# Editing a minibinder against a Streptomyces LuxR-type protein

The binder covers a patch of helix and loop on a Streptomyces protein containing a LuxR-type helix-turn-helix domain. The surface is largely polar, with acidic and basic side chains set among small hydrophobic ones. All structures and changes in binding described here come from calculation, and none has been measured.

Target sequence: MPSGSGGWPAPDTPSSQKGSTPVSARPARPSPPLLDLTPAQARIANKIAQGQSTETIASDLTITAGTINVQMKHCGQKLGVRGRAAVVHACYVTEQLQRPEKAAFPEAFSETEIKTWRMVATGATSKDYAQKAGISRDEALRRVRAMRERVKADNDPHLVTLGWRYEVLDESLVEMVSGTVLPVLARR

Starting binder, 89 residues: MSLKELIKRLIKEMEEDKNPSPEEREEYNKFIGLLKEFLKNPKSSYEEIQKYFNEKLKDVLEKFKKKGFHDGYAYFVGFARRLSREASQ

Computed backbone of the complex, before any changes:
Amino acid sequence: MPSGSGGWPAPDTPSSQKGSTPVSARPARPSPPLLDLTPAQARIANKIAQGQSTETIASDLTITAGTINVQMKHCGQKLGVRGRAAVVHACYVTEQLQRPEKAAFPEAFSETEIKTWRMVATGATSKDYAQKAGISRDEALRRVRAMRERVKADNDPHLVTLGWRYEVLDESLVEMVSGTVLPVLARR
Amino acid sequence: MSLKELIKRLIKEMEEDKNPSPEEREEYNKFIGLLKEFLKNPKSSYEEIQKYFNEKLKDVLEKFKKKGFHDGYAYFVGFARRLSREASQ
């Protein structure tokens, strides 16, 4: 169910919250699976974030490609996003995956490169990016490809991980994804 | 499911998981040991339970993060998030 898009929220998503726990008139108990990946889902998502192909993951975990696809779709449903790159970004925002160790890249990134990264991290299609930027779909594809080549990203989810590593991406981009990242005492 | 049942299920799942390296499994065993210790002398309120686990598991979490033990990190975060939800009921 890849229904999320860049800049979300989905129509039935609560108001934004960043580690906050707004108290409603009744303590609504959101279904726990809506925001929480299982350990198995997190394992798959982490390997995707590292740039591993579906085939490599299937072999490493002794599961089918179909299982991987279904589990990533379920992660997207839980996180309110669409596509593997957006799932990875949302996992870093909510800290359901451990954020990569920060590093410097030798050269500065252009505003175009930063915007390209943000479009990928929010799950924008090449068509969505093209429309927002006022460019052709082919040019949007070329920009994403060029970005992957420049930073040696194996795929779009890996590009997102490198965006967190090089501090181009952070939790401010998708502030609507989260509940509390590591709940110590979220409401009590 | 009760917190006791949740903890027993988590312990079983981690014990049966065959993915971890020997080094990561050693750290799993520390986490499991602390969970088993809780089961022998459980706290009665969720405030006490959360304080107990925040204090006892801090070093385990930091070790998972420092060593890049991603599966252990996921088990910990899943437990912490579930505990927080149970406390909010």
């Amino acid at each position: 169910m890849p229904s999320g898009s860049g800049g979300w929220p989905a129509p039935d998503t609560p108001s934004s919250q960043k580690g906050s726990t707004p108290v409603s008139a009744r303590p609504a108990r959101p279904s726990p699976p809506l925001l929480d990946l299982t350990p198995a889902q997190a394992r798959i998502a982490n390997k995707i974030a590292q740039g591993q192909s579906t085939e490599t993951i299937a072999s490493d975990l002794t599961i089918t490609a179909g299982t991987i696809n279904v589990q990533m779709k379920h992660c997207g449903q839980k996180l309110g996003v669409r596509g593997r790159a957006a799932v990875v970004h949302a996992c870093y925002v909510t800290e359901q995956l451990q954020r990569p160790e920060k590093a410097a890249f030798p050269e500065a990134f252009s505003e175009t490169e930063i915007k390209t990264w943000r479009m990928v991290a929010t799950g924008a299609t090449s068509k969505d990016y093209a429309q927002k930027a006022g460019i052709s779909r082919d040019e949007a594809l070329r920009r994403v490809r060029a970005m992957r080549e420049r930073v040696k990203a194996d795929n779009d989810p890996h590009l997102v991980t490198l965006g967190w590593r090089y501090e181009v991406l952070d939790e401010s981009l998708v502030e609507m994804v989260s509940g509390t990242v590591l709940p110590v005492l979220a409401r009590r | 499911m009760s917190l006791k049942e949740l903890i027993k299920r988590l312990i079983k799942e981690m014990e049966e998981d065959k993915n971890p390296s020997p080094e990561e499994r050693e750290e799993y065993n520390k986490f499991i040991g602390l969970l088993k210790e809780f089961l022998k002398n459980p706290k009665s309120s969720y405030e006490e339970i959360q304080k107990y686990f925040n204090e006892k598991l801090k070093d385990v979490l930091e070790k998972f993060k420092k060593k890049g033990f991603h599966d252990g990190y996921a088990y910990f975060v899943g437990f912490a998030r579930r505990l927080s939800r149970e406390a909010s009921q």

On the target, the site runs from Asp36 in a loop across the helical residues Pro39, Ala42, Arg43 and Asn46, and takes in a second loop at Glu95 to Gln98. The binder meets it mainly with helix 4, along with parts of helix 3 and the loop carrying Asp17 and Asn19. Each mutant is built on the current lead, the best design so far, and compared with it.

## 1. A74I

A74I is predicted to make the binder less potent than the current lead, which is the starting design. Ala74, in binder helix 4, only grazes the target's Pro39 and Ala42. Isoleucine packs against both, and the binder shifts its pose. Extra hydrophobic contact often helps, but a bulky, branched side chain may have too little room here and displace the helix. Ala74 stays.

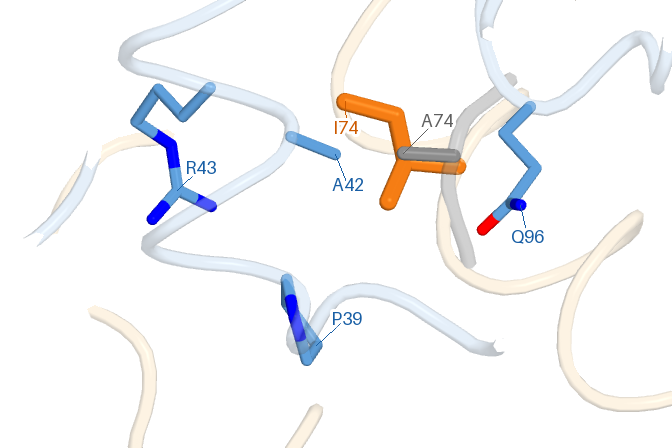
A74I near target Pro39, Ala42, Arg43 and Gln96, with the old side chain gray, the new one orange and target residues blue. Throughout, dashed lines are the polar contacts of just the one model drawn; a bond that most other predictions lack is treated as absent in the text.

## 2. D17Q

With D17Q, the binder is likely far looser than the current lead. Asp17, in a binder loop, forms a salt bridge with the target's Arg43. With glutamine there, the complex cannot be modelled with confidence. An amide can still make hydrogen bonds, but it offers arginine no opposite charge, which probably explains the loss. The edit is dropped.

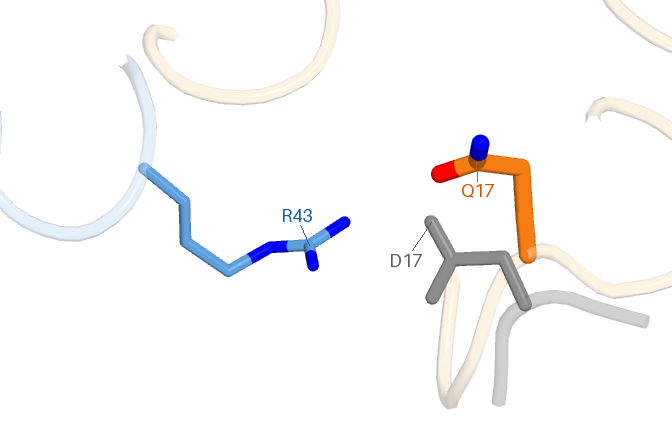
D17Q beside target Arg43.

## 3. D71Q

Under D71Q, predicted binding is much worse. Asp71, in binder helix 4, lies against the target's Arg43 and forms its own salt bridge to it. The glutamine mutant has no dependable bound pose. The edit both removes the charge and lengthens the side chain, so this mutant alone cannot tell those effects apart. The lead keeps Asp71.

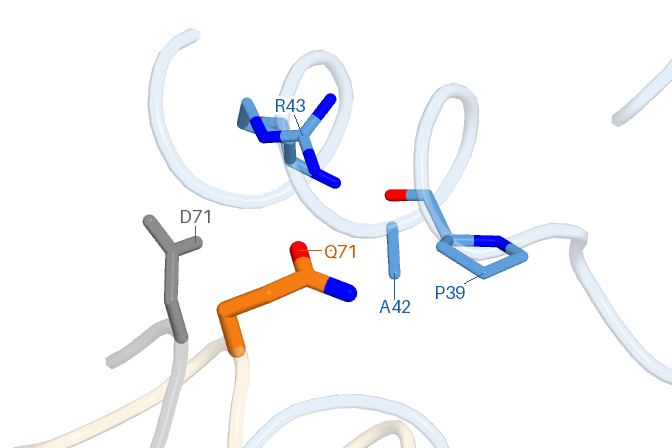
D71Q with target Pro39, Ala42 and Arg43.

## 4. H70Y

The H70Y variant is computed to be a far weaker binder than the current lead. His70, in binder helix 4, rests against the target's Asn46, and the tyrosine version finds no reliable placement. Both rings are aromatic, but tyrosine is longer and lacks the ring nitrogens of histidine. It may fit this polar spot poorly, and it is not kept.

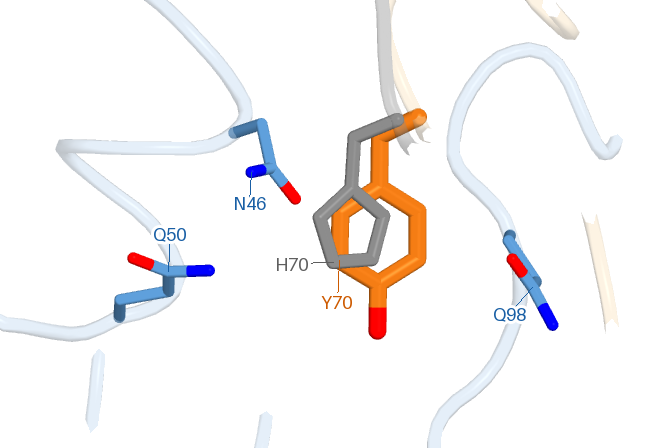
H70Y with target Asn46, Gln50 and Gln98.

## 5. R85N

R85N is expected to leave the binder much less potent than the current lead. Arg85, late in binder helix 4, makes a salt bridge to the target's Asp36. With asparagine, the binding mode becomes uncertain. A short, neutral side chain presumably has neither the reach nor the charge to engage that aspartate. Arg85 remains.

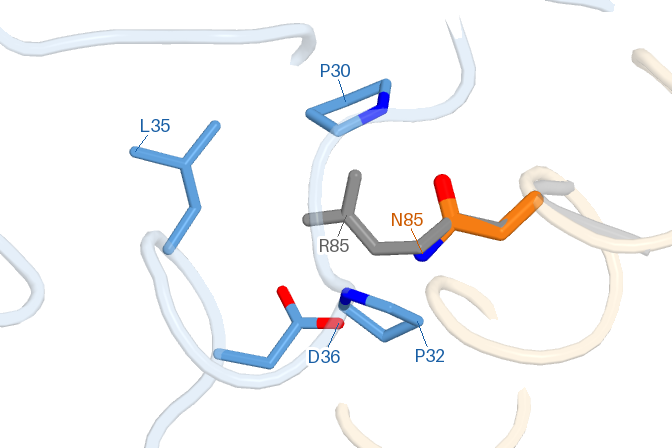
R85N with target Pro30, Pro32, Leu35 and Asp36.

## 6. G68R

G68R gives a binder that is likely tighter than the current lead. Gly68, in the binder loop just before helix 4, makes only faint contact with the target's Gln98. In an adjusted pose, arginine lies along target Gln98 and Pro100 and hydrogen-bonds to the backbone of Arg99.

Arginine seems well suited to this exposed loop, since its long stem can pack while its tip donates hydrogen bonds to the main chain. The interface now extends where glycine had no side chain to offer. This mutant becomes the lead.

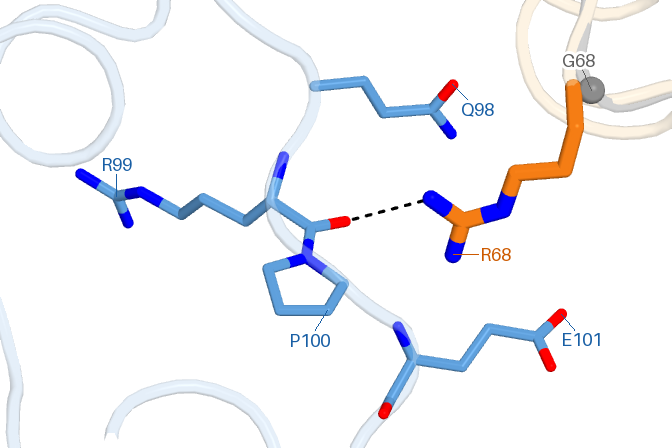
G68R alongside target Gln98, Arg99, Pro100 and Glu101.

## 7. R81I

Under R81I, modelled binding is far worse. In the current lead, Arg81 of binder helix 4 packs against the target's Asp36, Gln96 and Leu182. It also forms a salt bridge with Asp36 and a hydrogen bond to the backbone of Thr94.

The isoleucine mutant yields no trustworthy pose. Its hydrocarbon side chain can replace neither polar interaction, and the nearby leucine is apparently too little compensation. The edit is set aside.

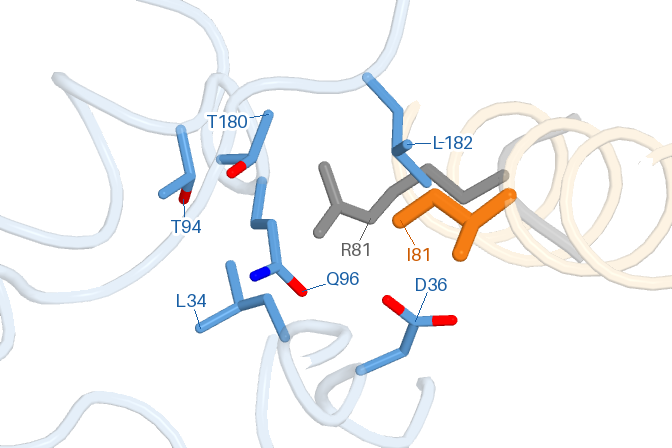
R81I among target Leu34, Asp36, Thr94, Gln96, Thr180 and Leu182.

## 8. D71Y

The D71Y variant is predicted to bind much more weakly than the current lead. Binder Asp71 again gives up its salt bridge to target Arg43, and again no convincing complex emerges. An aromatic ring can stack against arginine, but there is no sign of that rescuing the contact here. Lost charge is common to both replacements so far, and aspartate stays.

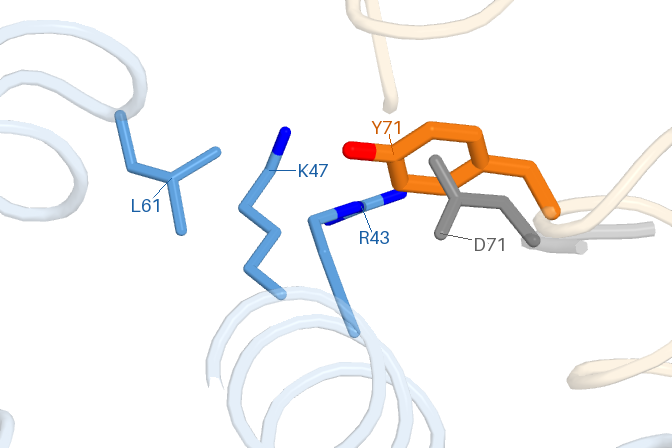
D71Y with target Arg43, Lys47 and Leu61.

## 9. Q50L

Q50L is modelled to make the binder more potent than the current lead. Gln50, in binder helix 3, has no persistent contact with the target. Leucine just brushes Trp8, near the target's N-terminus, and the pose changes. Leucine is a reasonable neighbour for tryptophan and also favors helices, but such light contact does not establish the cause of the gain. Leu50 joins Arg68 in the lead.

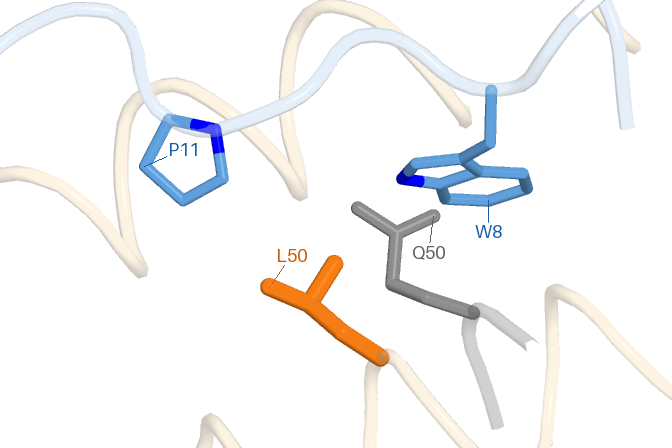
Q50L near target Trp8 and Pro11.

## 10. Y46A

With Y46A, the binder is likely about on par with the current lead. Position 46, in binder helix 3, makes no lasting target contact as either tyrosine or alanine. The pose moves, and binder Ser84 comes to rest against target Pro183, with no clear net benefit. The ring appears dispensable for predicted binding, but the lead is unchanged.

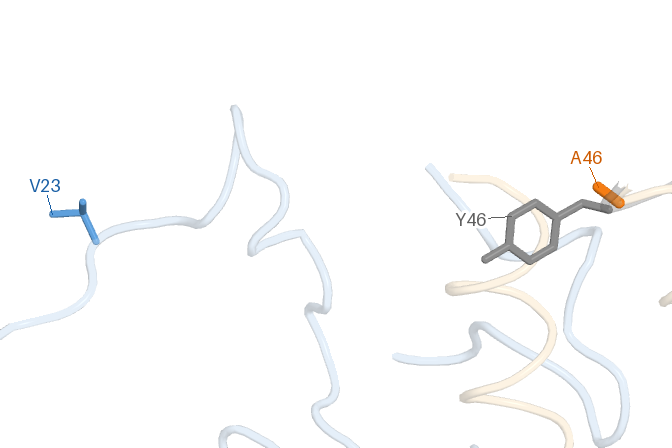
Y46A with target Val23.

## 11. L50Y

Under L50Y, computed binding is essentially unaffected. Binder Leu50 lightly touches target Trp8, whereas tyrosine packs against target Pro2. As the pose shifts, binder Asn54 gains a hydrogen bond to Trp8.

Leucine and tyrosine fare similarly despite having different partners. This suggests that the position benefits from some hydrophobic bulk without needing a particular fit. Leu50 is retained.

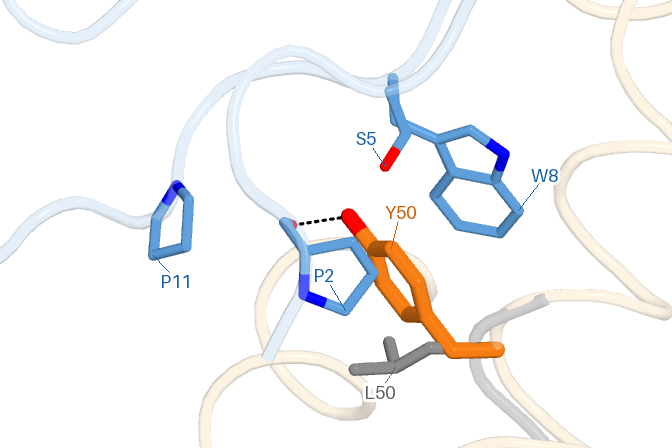
L50Y with target Pro2, Ser5, Trp8 and Pro11.

## 12. K58S

The K58S variant is expected to be a much weaker binder than the current lead. Neither lysine nor serine at this position in binder helix 3 holds a contact with the target, although the pose shifts. Direct contacts therefore do not explain the result. Serine is less favorable in a helix and removes a positive charge, and either could matter indirectly. Lys58 stays.

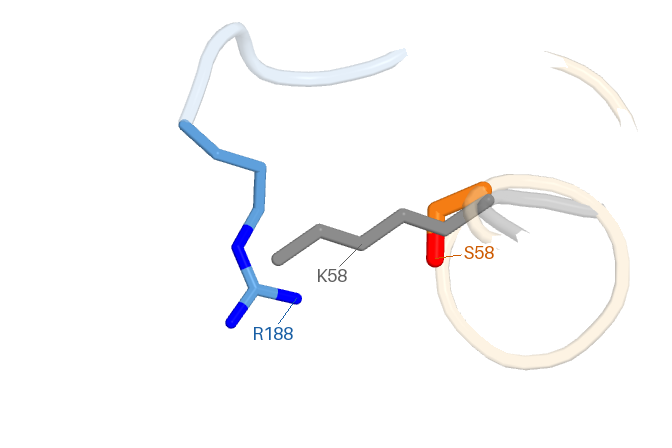
K58S with target Arg188.

## 13. L61Y

L61Y is predicted to render the binder more potent than the current lead. Binder position 61, also in helix 3, has no stable target contact before or after the edit. The pose does change, so the larger ring may alter packing within the binder and how it presents its binding face. The contacts leave that explanation untested. Tyr61 is carried forward with Leu50 and Arg68.

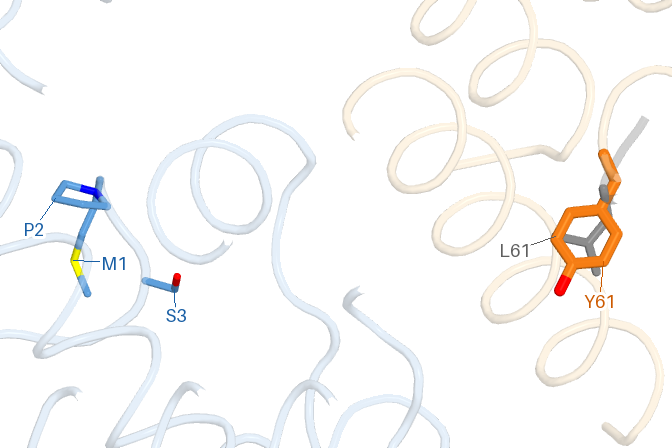
L61Y with target Met1, Pro2 and Ser3.

## 14. A80L

A80L gives a binder that is likely looser than the current lead. Ala80 lies in binder helix 4, next to Arg81, but makes no sustained target contact, and neither does leucine. The pose shifts with no direct contact to account for the loss. The added bulk may disturb how this helix sits. Alanine is kept.

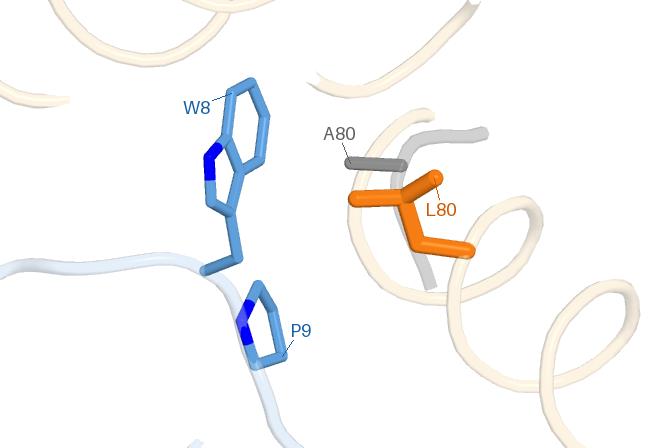
A80L with target Trp8 and Pro9.

## 15. D71N

Under D71N, predicted binding is far worse. Asparagine is nearly the same size and shape as binder Asp71, making this the cleanest test of charge at the position. In a shifted pose it still hydrogen-bonds to target Arg43, but the salt bridge and packing are gone.

Glutamine, tyrosine and asparagine differ in shape, yet all are neutral and all fare much worse. The simplest inference is that Arg43 needs a negative partner here. The lead retains Asp71.

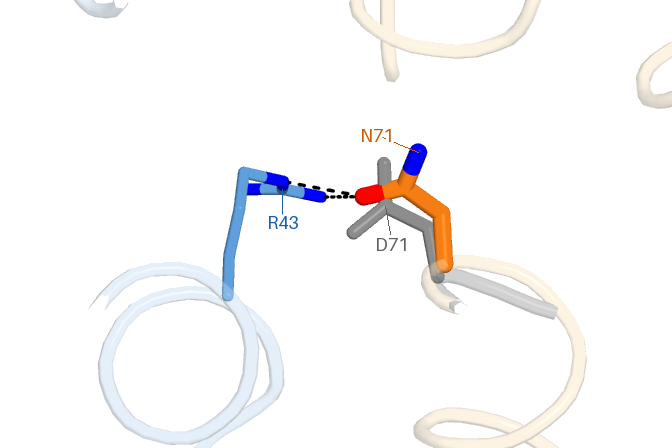
D71N beside target Arg43.

## 16. S84E

The S84E variant is computed to bind about as well as the current lead. Neither serine nor glutamate at this spot in binder helix 4 engages the target consistently. In the altered pose, binder Asn54 hydrogen-bonds to target Trp8, binder Tyr61 packs against target Gly7, and binder Val77 meets target Pro9. These additions along the target's N-terminal segment bring no clear advantage, and Ser84 remains.

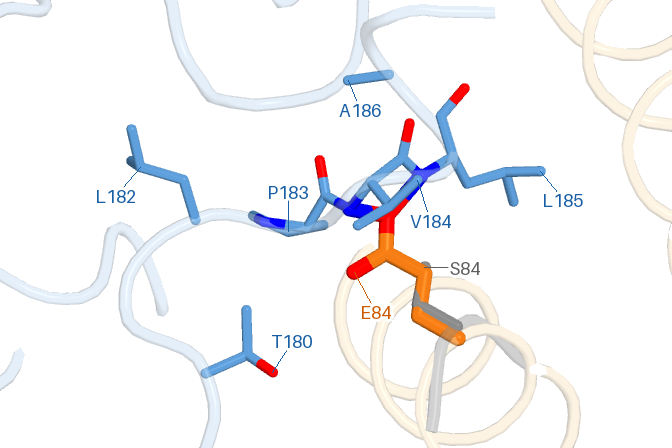
S84E with target Thr180 and Leu182 through Ala186.

## 17. Y73E

Y73E is expected to make the binder far less potent than the current lead. Tyr73, in binder helix 4, packs against target Leu97 and Gln98 and hydrogen-bonds to the backbone of Glu95. The glutamate mutant cannot be placed with confidence. It loses the ring and the hydroxyl donor, and puts a negative charge near a backbone carbonyl, all of which plausibly contribute. The edit is not kept.

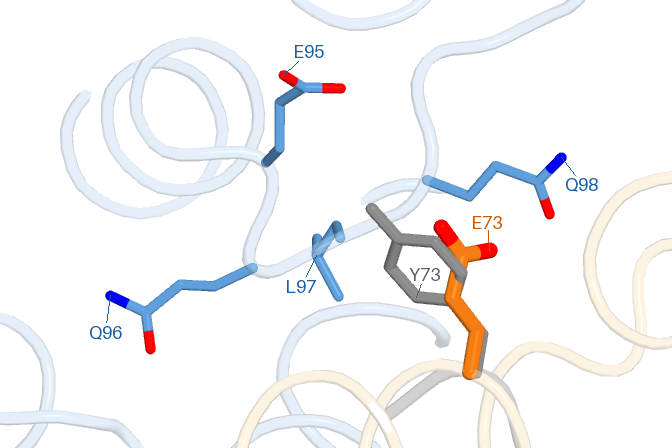
Y73E with target Glu95, Gln96, Leu97 and Gln98.

## The resulting design

The best design is Q50L/L61Y/G68R. It is predicted to bind far better than the starting design, and its interface is modelled with confidence.

Final binder sequence: MSLKELIKRLIKEMEEDKNPSPEEREEYNKFIGLLKEFLKNPKSSYEEILKYFNEKLKDVYEKFKKKRFHDGYAYFVGFARRLSREASQ

The starting contacts around target Asp36, Arg43 and Glu95 to Gln98 persist. Binder Arg68 now packs against target Gln98 and Glu101 while keeping its hydrogen bond to the Arg99 backbone. Leu50 and Tyr61 make no steady target contact in this model, so their contributions remain unexplained.

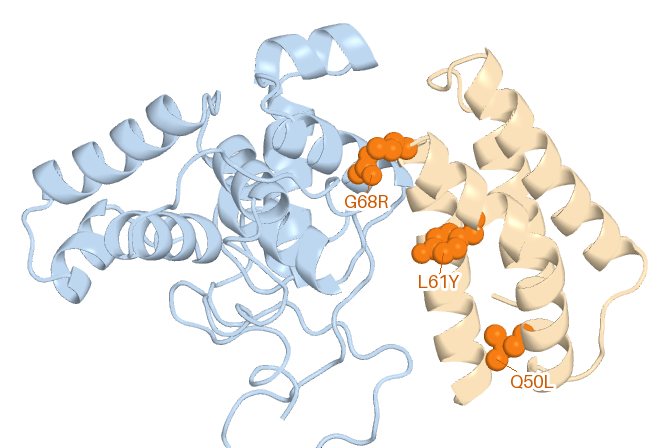
The final complex, with the target pale blue, the binder pale orange and the side chains changed by Q50L/L61Y/G68R as orange spheres.

## What this target wants from a binder

The predictions favor matched charges at the main anchor points. Target Arg43 calls for acidic side chains, supplied by binder Asp17 and Asp71, while target Asp36 calls for long basic ones, supplied by binder Arg81 and Arg85. Every neutral replacement tried at these positions is predicted to weaken binding greatly, even one that keeps a hydrogen bond.

The target loop from Glu95 to Glu101 suits side chains that can both pack and hydrogen-bond to its backbone, as binder Tyr73 and Arg68 do. Binder Lys65 also holds target Gln98, and binder Asn19 and Tyr75 rest on target Arg43 and Pro39 respectively, though these binder positions remain untested.

Elsewhere on the binder, the models prefer histidine to tyrosine at 70 and small alanines at 74 and 80. In helix 3 they favor leucine or tyrosine at 50, tyrosine at 61 and lysine over serine at 58, for reasons the contacts do not settle. The changes to avoid are neutralizing the charged anchors, replacing the Tyr73 ring with an acid and adding bulk at 70, 74 or 80. Extra contacts alone are no assurance of better predicted binding.